# Side-chain substitutions in a minibinder against the cyclase DnrD

The surface that the binder covers on DnrD, an aklanonic acid methyl ester cyclase from Legionellaceae, consists mostly of β-strands, bordered by loops and a short stretch of helix. It presents aromatic and aliphatic side chains, with charged and polar groups around them.

Target sequence, possibly one domain of the protein: MTNAIEKTVRRVFDEMWNQQNAALADELFSPKTSIHFSYDQAANLQDFKEALLQWYRAFPDLTHSIDDLFVSGDKVVTRWHGHGTHRNEFSGIPATGISVFYSGITIFRLDHNQQIAEAWVYSDLNDMITKMQQSQK

Starting binder, 64 residues: SKVKEALELQRRLMAKQQQQAYEYAVAAGKDSPEGIAKIDQFFAEMRAVFESVFDDLLAMEAAQ

Here is the predicted structure of the unmutated complex.
């Protein structure tokens, strides 16, 4: 059964990421959202929107695909992958032109407004960054 | 199953992130007992969230 919280999460991938629409984050995420991607950091909504713009510039053809989606109570778990081309500076690394690929798991917790209140991201992004660094040589 | 595959992938990625956190702490001089305990507590809390969700998903799958 598809429900409203699944729809919100699919729009994060299909629209926010895949149509490069950072402004959609204001609709899909709680104003007080917390997005965890490291042990000592969480992005608030504004930081996340700024990061999206950096991602879109660095990888203008980036596409994320949901490989699996599971719903449990107020949580949605996605297994996903992303693919694109490194065309502008990212993480201090000038454009390399290489194809990039990374994958991960994200757990989303949605609130009573069907907005993302919290998210935990686990990915092999650092492996992708290492490949970009190595291609500079 | 797809649930089990996702659980195994998440476990590998979380373990990798925890190892990288220890390596960062050592390199940054933040590897005091208190610093290590903060890393351990963070990952214990995240594991609790993740494992609870996957326990529910596996139970739902088994009830099919």
């Amino acid at each position: 059964m598809t429900n409203a919280i699944e729809k919100t999460v699919r729009r994060v991938f299909d629209e926010m990421w895949n149509q490069q629409n950072a402004a959609l984050a204001d609709e899909l995420f709680s104003p007080k959202t917390s997005i965890h991607f490291s042990y000592d950091q969480a992005a608030n909504l504004q930081d996340f929107k700024e990061a999206l713009l950096q991602w879109y510039r660095a990888f203008p053809d980036l596409t994320h695909s949901i490989d699996d989606l599971f719903v449990s109570g107020d949580k949605v778990v996605t297994r996903w992958h992303g693919h694109g081309t490194h065309r502008n500076e990212f993480s201090g690394i000038p454009a390399t032109g290489i194809s990039v690929f990374y994958s991960g798991i994200t757990i989303f917790r949605l609130d009573h407004n069907q907005q993302i209140a919290e998210a935990w991201v686990y990915s092999d992004l650092n492996d992708m960054i290492t490949k970009m660094q190595q291609s500079q040589k | 199953s797809k649930v089990k595959e996702a659980l195994e992938l998440q476990r590998r990625l979380m373990a990798k992130q925890q190892q990288q956190a220890y390596e960062y702490a050592v390199a940054a001089g933040k590897d005091s007992p208190e610093g290590i305990a903060k890393i351990d507590q963070f990952f214990a809390e995240m594991r609790a969230v993740f494992e609870s969700v996957f326990d529910d998903l596996l139970a739902m799958e088994a009830a099919q």

All structures and changes in binding described here come from computation, and none has been measured.

The binder lays two helices across this surface. The first runs from target Asp68 and Phe70, past Ile105 and Tyr122, to Asn126 and Asp127. The second returns from target Tyr39, over Trp120 and Ile107, to Phe70 and Ser72. Each variant is built from and compared with the baseline, the best design up to that point.

## Isoleucine in place of Tyr24

Given isoleucine in place of Tyr24, the variant is expected to fall short of the baseline in binding the target. The tyrosine, on the first helix, has no steady target contact, and isoleucine only grazes target Asn126. These contacts do not explain the loss, although a β-branched residue generally suits a helix less well.

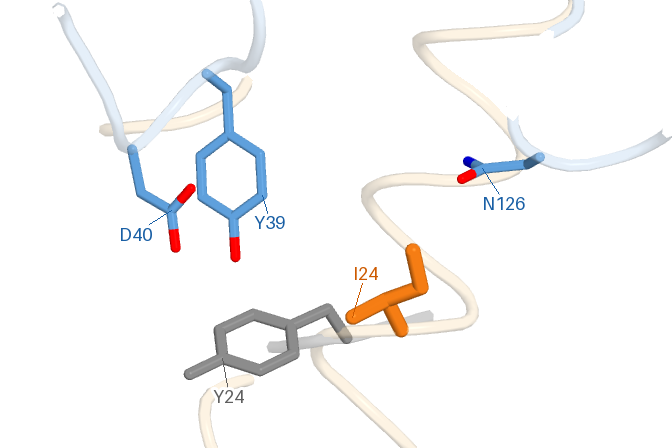
Isoleucine in place of binder Tyr24, with the old side chain gray, the new one orange, and target Tyr39, Asp40 and Asn126 blue. Throughout, dashed lines are the polar contacts of just the one model drawn; some don't hold up in repeat predictions, and the text doesn't count them.

## Phenylalanine in place of Asp56 and leucine in place of Met60

With phenylalanine at 56 and leucine at 60, the model suggests that the variant binds far less strongly than the baseline. Late in the second helix, Asp56 hydrogen-bonds to target Ser72 and Met60 brushes target Val71. Phenylalanine cannot make that bond, but the variant cannot be placed reliably on the target, so its contacts and the cause of the loss remain unknown.

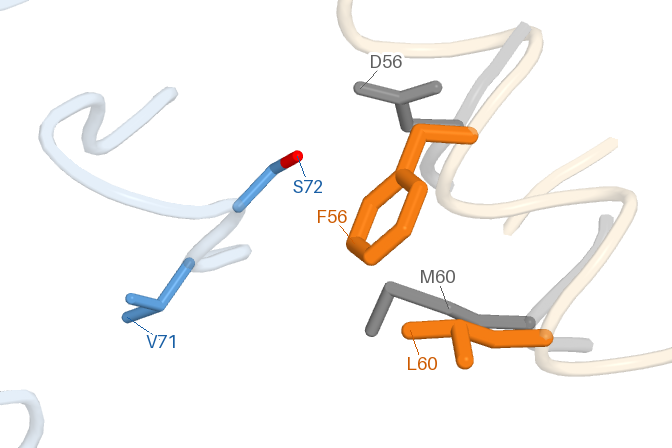
Phenylalanine and leucine in place of binder Asp56 and Met60, with target Val71 and Ser72.

## Lysine in place of Ala28

Following substitution of lysine for Ala28, the complex shows improved predicted binding. Neither residue, late in the first helix, touches the target steadily. Elsewhere, binder Phe50 exchanges target Ile105 for Trp120, and binder Met46 leaves target Tyr122. The benefit is presumably indirect, since the contacts offer no clear cause. Lys28 enters the baseline.

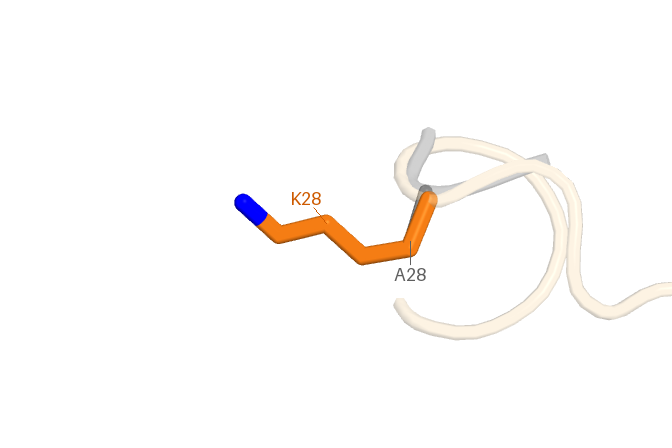
Lysine in place of binder Ala28, with no target residue close enough to be drawn.

## Serine in place of Met14 and glutamate in place of Leu57

Given serine at 14 and glutamate at 57, the variant is expected to fall far below the baseline in binding. Serine, in the first helix, keeps methionine's contact with target Tyr122. Leu57, in the second, rests against target Phe70 and Ser72, whereas glutamate hardly reaches Phe70. A charge beside this aromatic ring is a plausible cause, though the two substitutions are not separated.

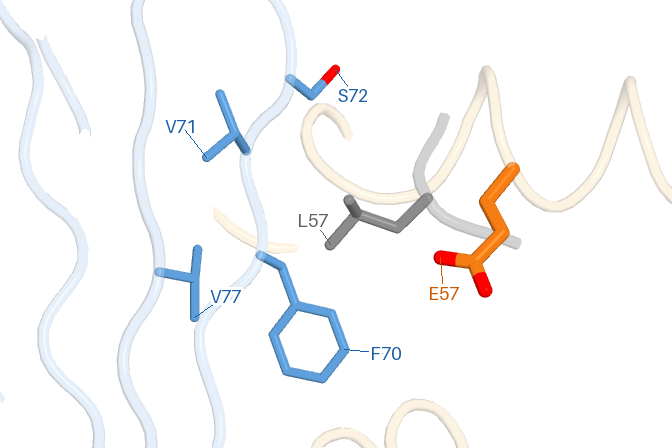
Glutamate in place of binder Leu57, with target Phe70, Val71, Ser72 and Val77.

## Serine in place of Val3 and isoleucine in place of Gln17

The variant with serine at 3 and isoleucine at 17 appears, in the model, to bind much more weakly than the baseline. Serine loses valine's contact with target Phe70. Isoleucine retains glutamine's contact with target Tyr122 and adds Ser123. The binder moves, and its Lys2 leaves target Asp68 and Phe70. The start of the first helix may have lost an anchor, but either substitution could be responsible.

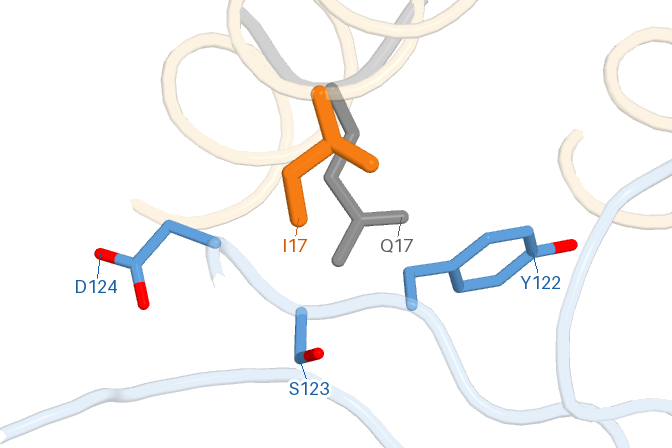
Isoleucine in place of binder Gln17, with the old binder laid onto the new pose beside target Tyr122, Ser123 and Asp124.

## Aspartate in place of Gln10 and phenylalanine in place of Gln20

After aspartate replaces Gln10 and phenylalanine replaces Gln20, computed binding is impaired. Aspartate still touches target Ile105, now setting a charge against a hydrophobic side chain. Further along the first helix, phenylalanine lies against target Asn126 but cannot form glutamine's hydrogen bond to it. Either mismatch could account for the result.

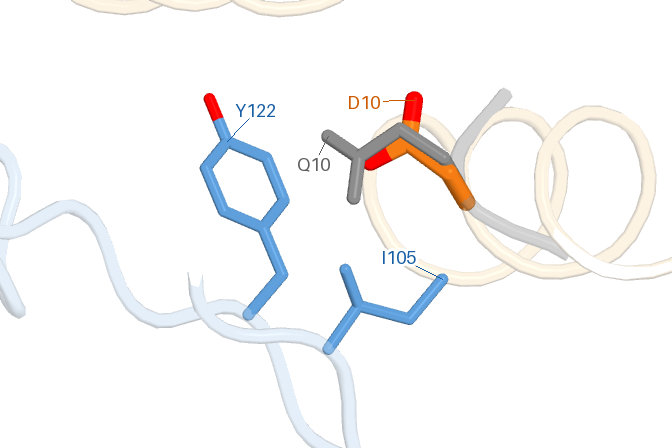
Aspartate in place of binder Gln10, with target Ile105 and Tyr122.

## Phenylalanine in place of Met46 and methionine in place of Leu57

Given phenylalanine at 46 and methionine at 57, the variant is expected to trail the baseline by a wide margin. Midway along the second helix, phenylalanine keeps methionine's contact with target Trp120 and adds Ile107. Met57 retains target Phe70 but loses Ser72. The binder settles differently, with its Lys2 and Val3 leaving Phe70, which suggests that at least one new side chain fits poorly despite being hydrophobic.

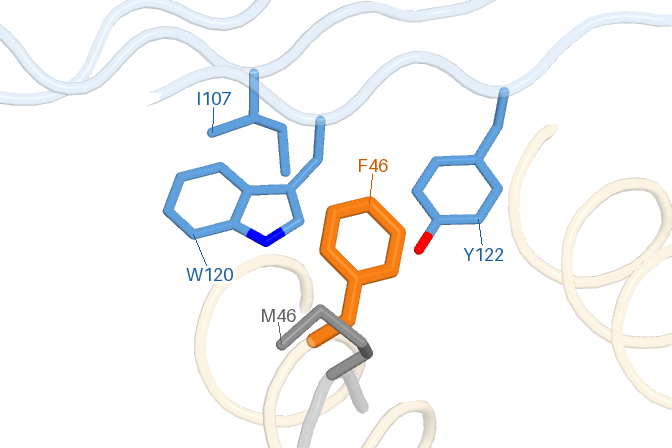
Phenylalanine in place of binder Met46, with target Ile107, Trp120 and Tyr122.

## Glutamine in place of Ile39

With glutamine in place of Ile39, the variant seems from the prediction to bind more strongly than the baseline. This second-helix position stays against target Tyr39, although a backbone hydrogen bond to it disappears. On the first helix, Leu13 reaches target Asp124, Gln17 hydrogen-bonds to the backbone of target Ser123, and Gln20 bonds to target Asp127. The gain may come from this closer seating. Gln39 is carried forward.

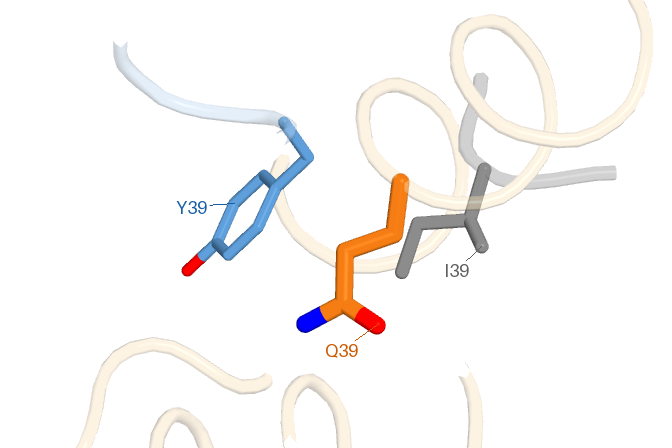
Glutamine in place of binder Ile39, with target Tyr39.

## Isoleucine in place of Tyr24, alongside Lys28 and Gln39

Following substitution of isoleucine for Tyr24 in this baseline, predicted binding is severely impaired. Here the tyrosine lightly touches target Tyr39, while isoleucine makes no steady contact, and binder Gln10 loses target Tyr122. These changes are small for so large an effect. Since isoleucine is unfavorable in both backgrounds, the tyrosine may help support the binder's own structure.

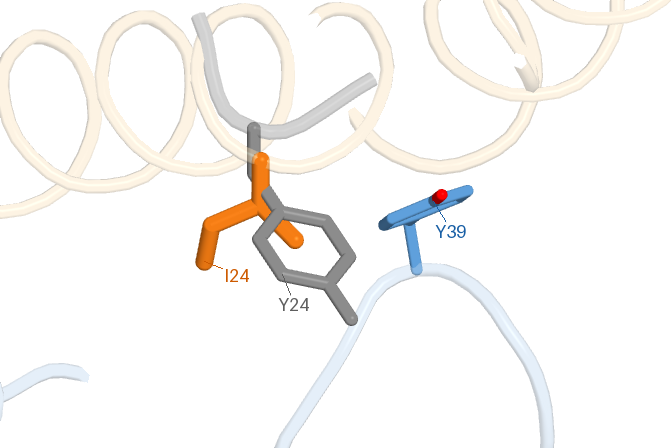
Isoleucine in place of binder Tyr24, with target Tyr39.

## Tyrosine in place of Met46 and arginine in place of Leu57

Given tyrosine at 46 and arginine at 57, the variant is expected to fall well short of the baseline. Tyrosine keeps methionine's contacts with target Trp120 and Tyr122, adds Ile105 and Ile107, and hydrogen-bonds to the Ile105 backbone. Arginine holds target Phe70 but not Ser72. The binder is displaced, and its Lys2 loses the salt bridge to target Asp68. Both variants with a ring at 46 thus move, but both also lack Leu57, so the ring alone cannot be blamed.

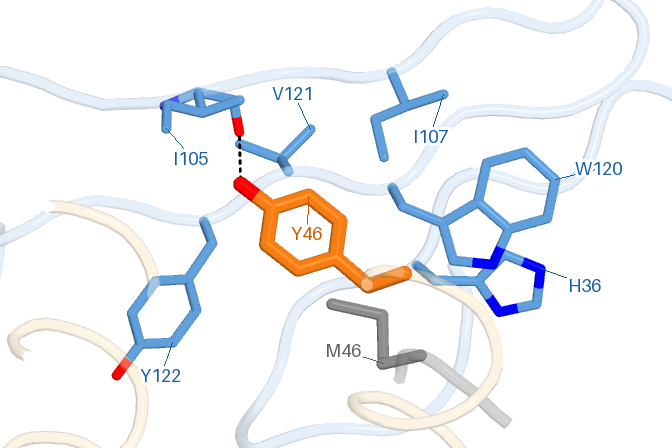
Tyrosine in place of binder Met46, with target Ile105, Ile107, Trp120 and Tyr122 among the residues drawn.

## Phenylalanine in place of Met14 and glutamate in place of Lys16

The variant with phenylalanine at 14 and glutamate at 16 appears to have far lower predicted affinity than the baseline. Phenylalanine, like methionine, lies against target Tyr122. Lys16 forms a salt bridge with target Asp127, and glutamate turns this into a meeting of negative charges. Repulsion is the likeliest explanation, although the bulkier residue at 14 may contribute.

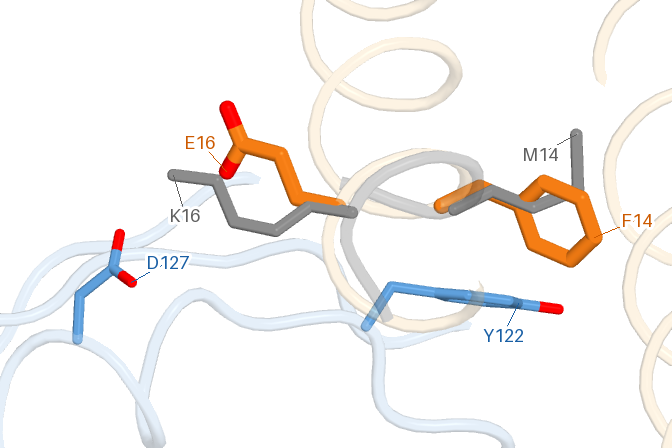
Phenylalanine and glutamate in place of binder Met14 and Lys16, with target Tyr122 and Asp127.

## Serine in place of Met14 and histidine in place of Gln39

Once serine replaces Met14 and histidine replaces Gln39, the modelled complex shows improved binding. The positions keep their partners, target Tyr122 and Tyr39 respectively. Binder Gln17 gains a hydrogen bond to the backbone of target Phe37, Lys38 reaches target Tyr39, and Phe42 reaches target His36, while Gln20 loses its bond to target Asn126. Both substitutions are retained, and neither can claim the gain alone. Serine's presence here points to glutamate at 57 as the liability in its earlier pairing.

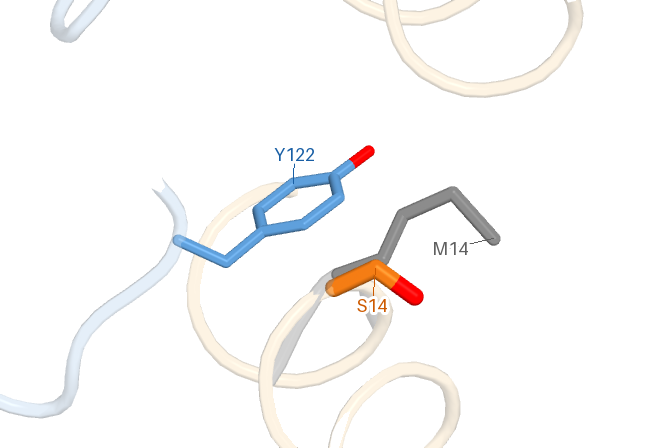
Serine in place of binder Met14, with target Tyr122.

## Glutamine in place of Leu57

Given glutamine in place of Leu57, the variant is expected to bind far more weakly than the baseline. Glutamine touches target Phe70 and hydrogen-bonds to the backbone of Val71, but gives up leucine's contact with Ser72. Binder Lys2 also loses Phe70. This isolated substitution suggests that a new hydrogen bond cannot make up for leucine's nonpolar fit.

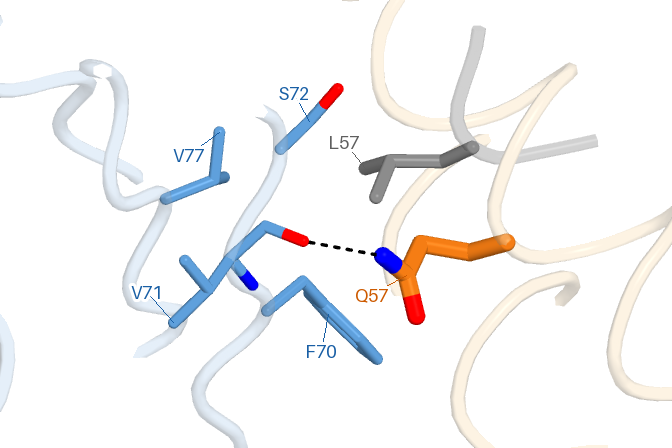
Glutamine in place of binder Leu57, with target Phe70, Val71, Ser72 and Val77.

## Serine in place of Ala21 and isoleucine in place of His39

With serine at 21 and isoleucine at 39, the computed complex seems tighter than the baseline. Both positions, one on each helix, remain against target Tyr39, and binder Tyr24 joins them. Binder Ser14 hydrogen-bonds to target Tyr122 and Gln20 regains target Asn126, though Gln17 loses its bond to target Phe37. Both substitutions enter the baseline, their contributions unresolved. The return of the original isoleucine suggests that the preference at 39 depends on its surroundings.

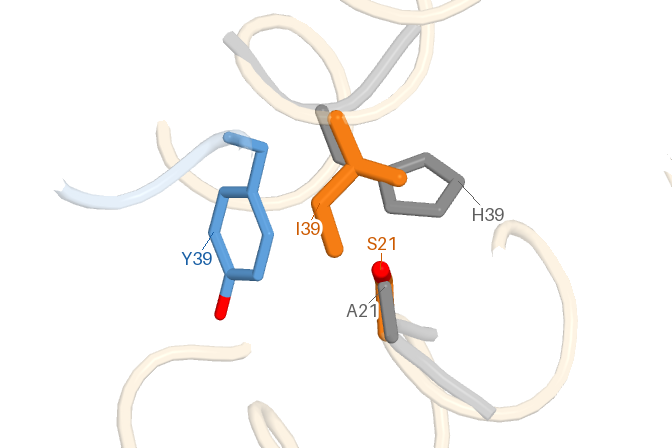
Serine and isoleucine in place of binder Ala21 and His39, with target Tyr39.

## Aspartate in place of Leu57

Following substitution of aspartate for Leu57, predicted binding drops sharply. Leucine's contacts with target Phe70 and Ser72 vanish, and aspartate makes no steady ones of its own. The hydrogen bonds from binder Ser14 to target Tyr122 and from Gln20 to target Asp127 are also lost. A short, charged side chain probably leaves the hydrophobic patch uncovered.

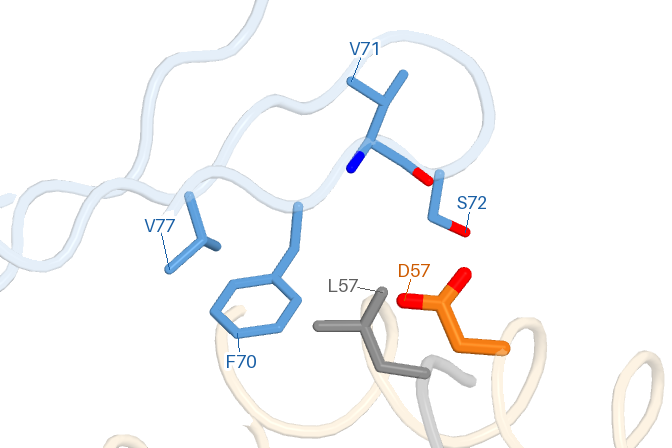
Aspartate in place of binder Leu57, with target Phe70, Val71, Ser72 and Val77.

## Tyrosine in place of both Leu9 and Leu57

Given tyrosine at both 9 and 57, the variant is expected to fall far behind the baseline. In the first helix, Tyr9 keeps leucine's contacts with target Arg79 and Ile105 and adds hydrogen bonds to Ser103 and the Gly104 backbone. Tyr57 touches target Phe70 and bonds to the Val71 backbone, but loses Ser72, as binder Lys2 loses Phe70. Given the other results at 57, the loss of that leucine may suffice, leaving the effect of Tyr9 unknown.

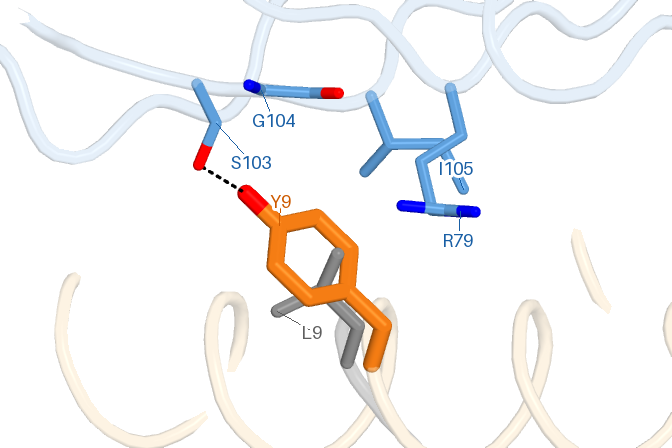
Tyrosine in place of binder Leu9, with target Arg79, Ser103, Gly104 and Ile105.

## Glutamate in place of Gln17

The variant with glutamate in place of Gln17 seems, by prediction, to bind about as strongly as the baseline. Both residues lie against target Tyr122 and hydrogen-bond to the Ser123 backbone. Their similar shape and shared ability to accept a hydrogen bond probably matter more than charge. The baseline keeps glutamine.

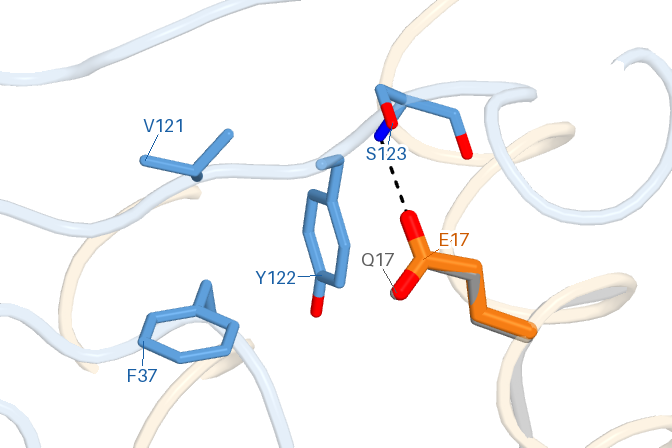
Glutamate in place of binder Gln17, with target Phe37, Val121, Tyr122 and Ser123.

## Tyrosine in place of Phe43

Following substitution of tyrosine for Phe43, predicted binding is essentially unchanged. Either ring extends from the second helix to target Tyr122, and the added hydroxyl finds no target partner, which may explain why it brings no benefit. The baseline keeps phenylalanine.

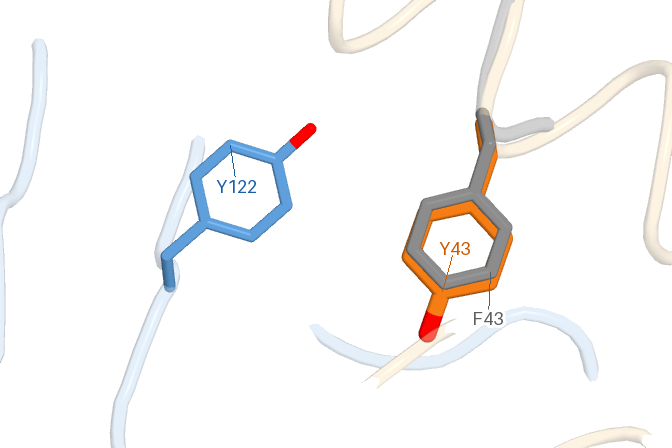
Tyrosine in place of binder Phe43, with target Tyr122.

## The resulting design and what the target favors

The best design overall carries serine in place of Met14, serine in place of Ala21 and lysine in place of Ala28, with position 39 back at isoleucine. It is predicted to bind far better than the starting design, and its interface is modelled with confidence.

Final binder: SKVKEALELQRRLSAKQQQQSYEYAVAKGKDSPEGIAKIDQFFAEMRAVFESVFDDLLAMEAAQ

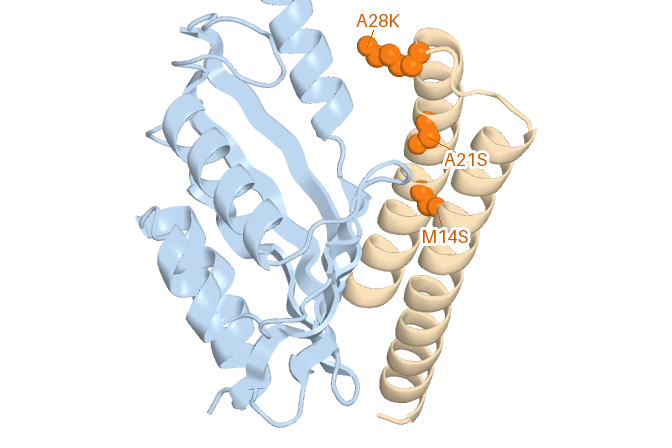
The whole final complex, with the target pale blue, the binder pale orange and the side chains that differ from the start as orange spheres.

The predictions most clearly favor leucine at binder position 57, against target Phe70 and Ser72. Every replacement accompanies a large loss, and glutamine and aspartate each cause one alone. Binder Lys2, Val3 and Ala6 also cover Phe70, with Lys2 pairing with target Asp68. The central contacts are largely hydrophobic: binder Leu9, Leu13, Met46, Val49, Phe50, Val53 and Phe54 together cover target Val77, Ile105, Ile107, Trp120 and Tyr122, though none is varied alone. Position 43 accepts phenylalanine or tyrosine.

Along the polar edge, the predictions favor lysine at binder position 16 opposite target Asp127, glutamine or glutamate at 17 beside the target Ser123 backbone, and a hydrogen-bonding residue at 20 for target Asn126 and Asp127. The evidence for 16 and 20 comes from paired substitutions, as does that for the serines at 14 and 21. Binder Ser21, Tyr24, Lys38, Ile39 and Phe42 surround target Tyr39, where position 39 accommodates several kinds of side chain. Lys28 is favored without a steady contact.

The predictions weigh against replacing Leu57, putting isoleucine at 24, or setting a negative charge opposite target Asp127. They also give no support to larger rings at 9 or 46, whose added contacts appear only in variants that lack Leu57 and are expected to bind far more weakly.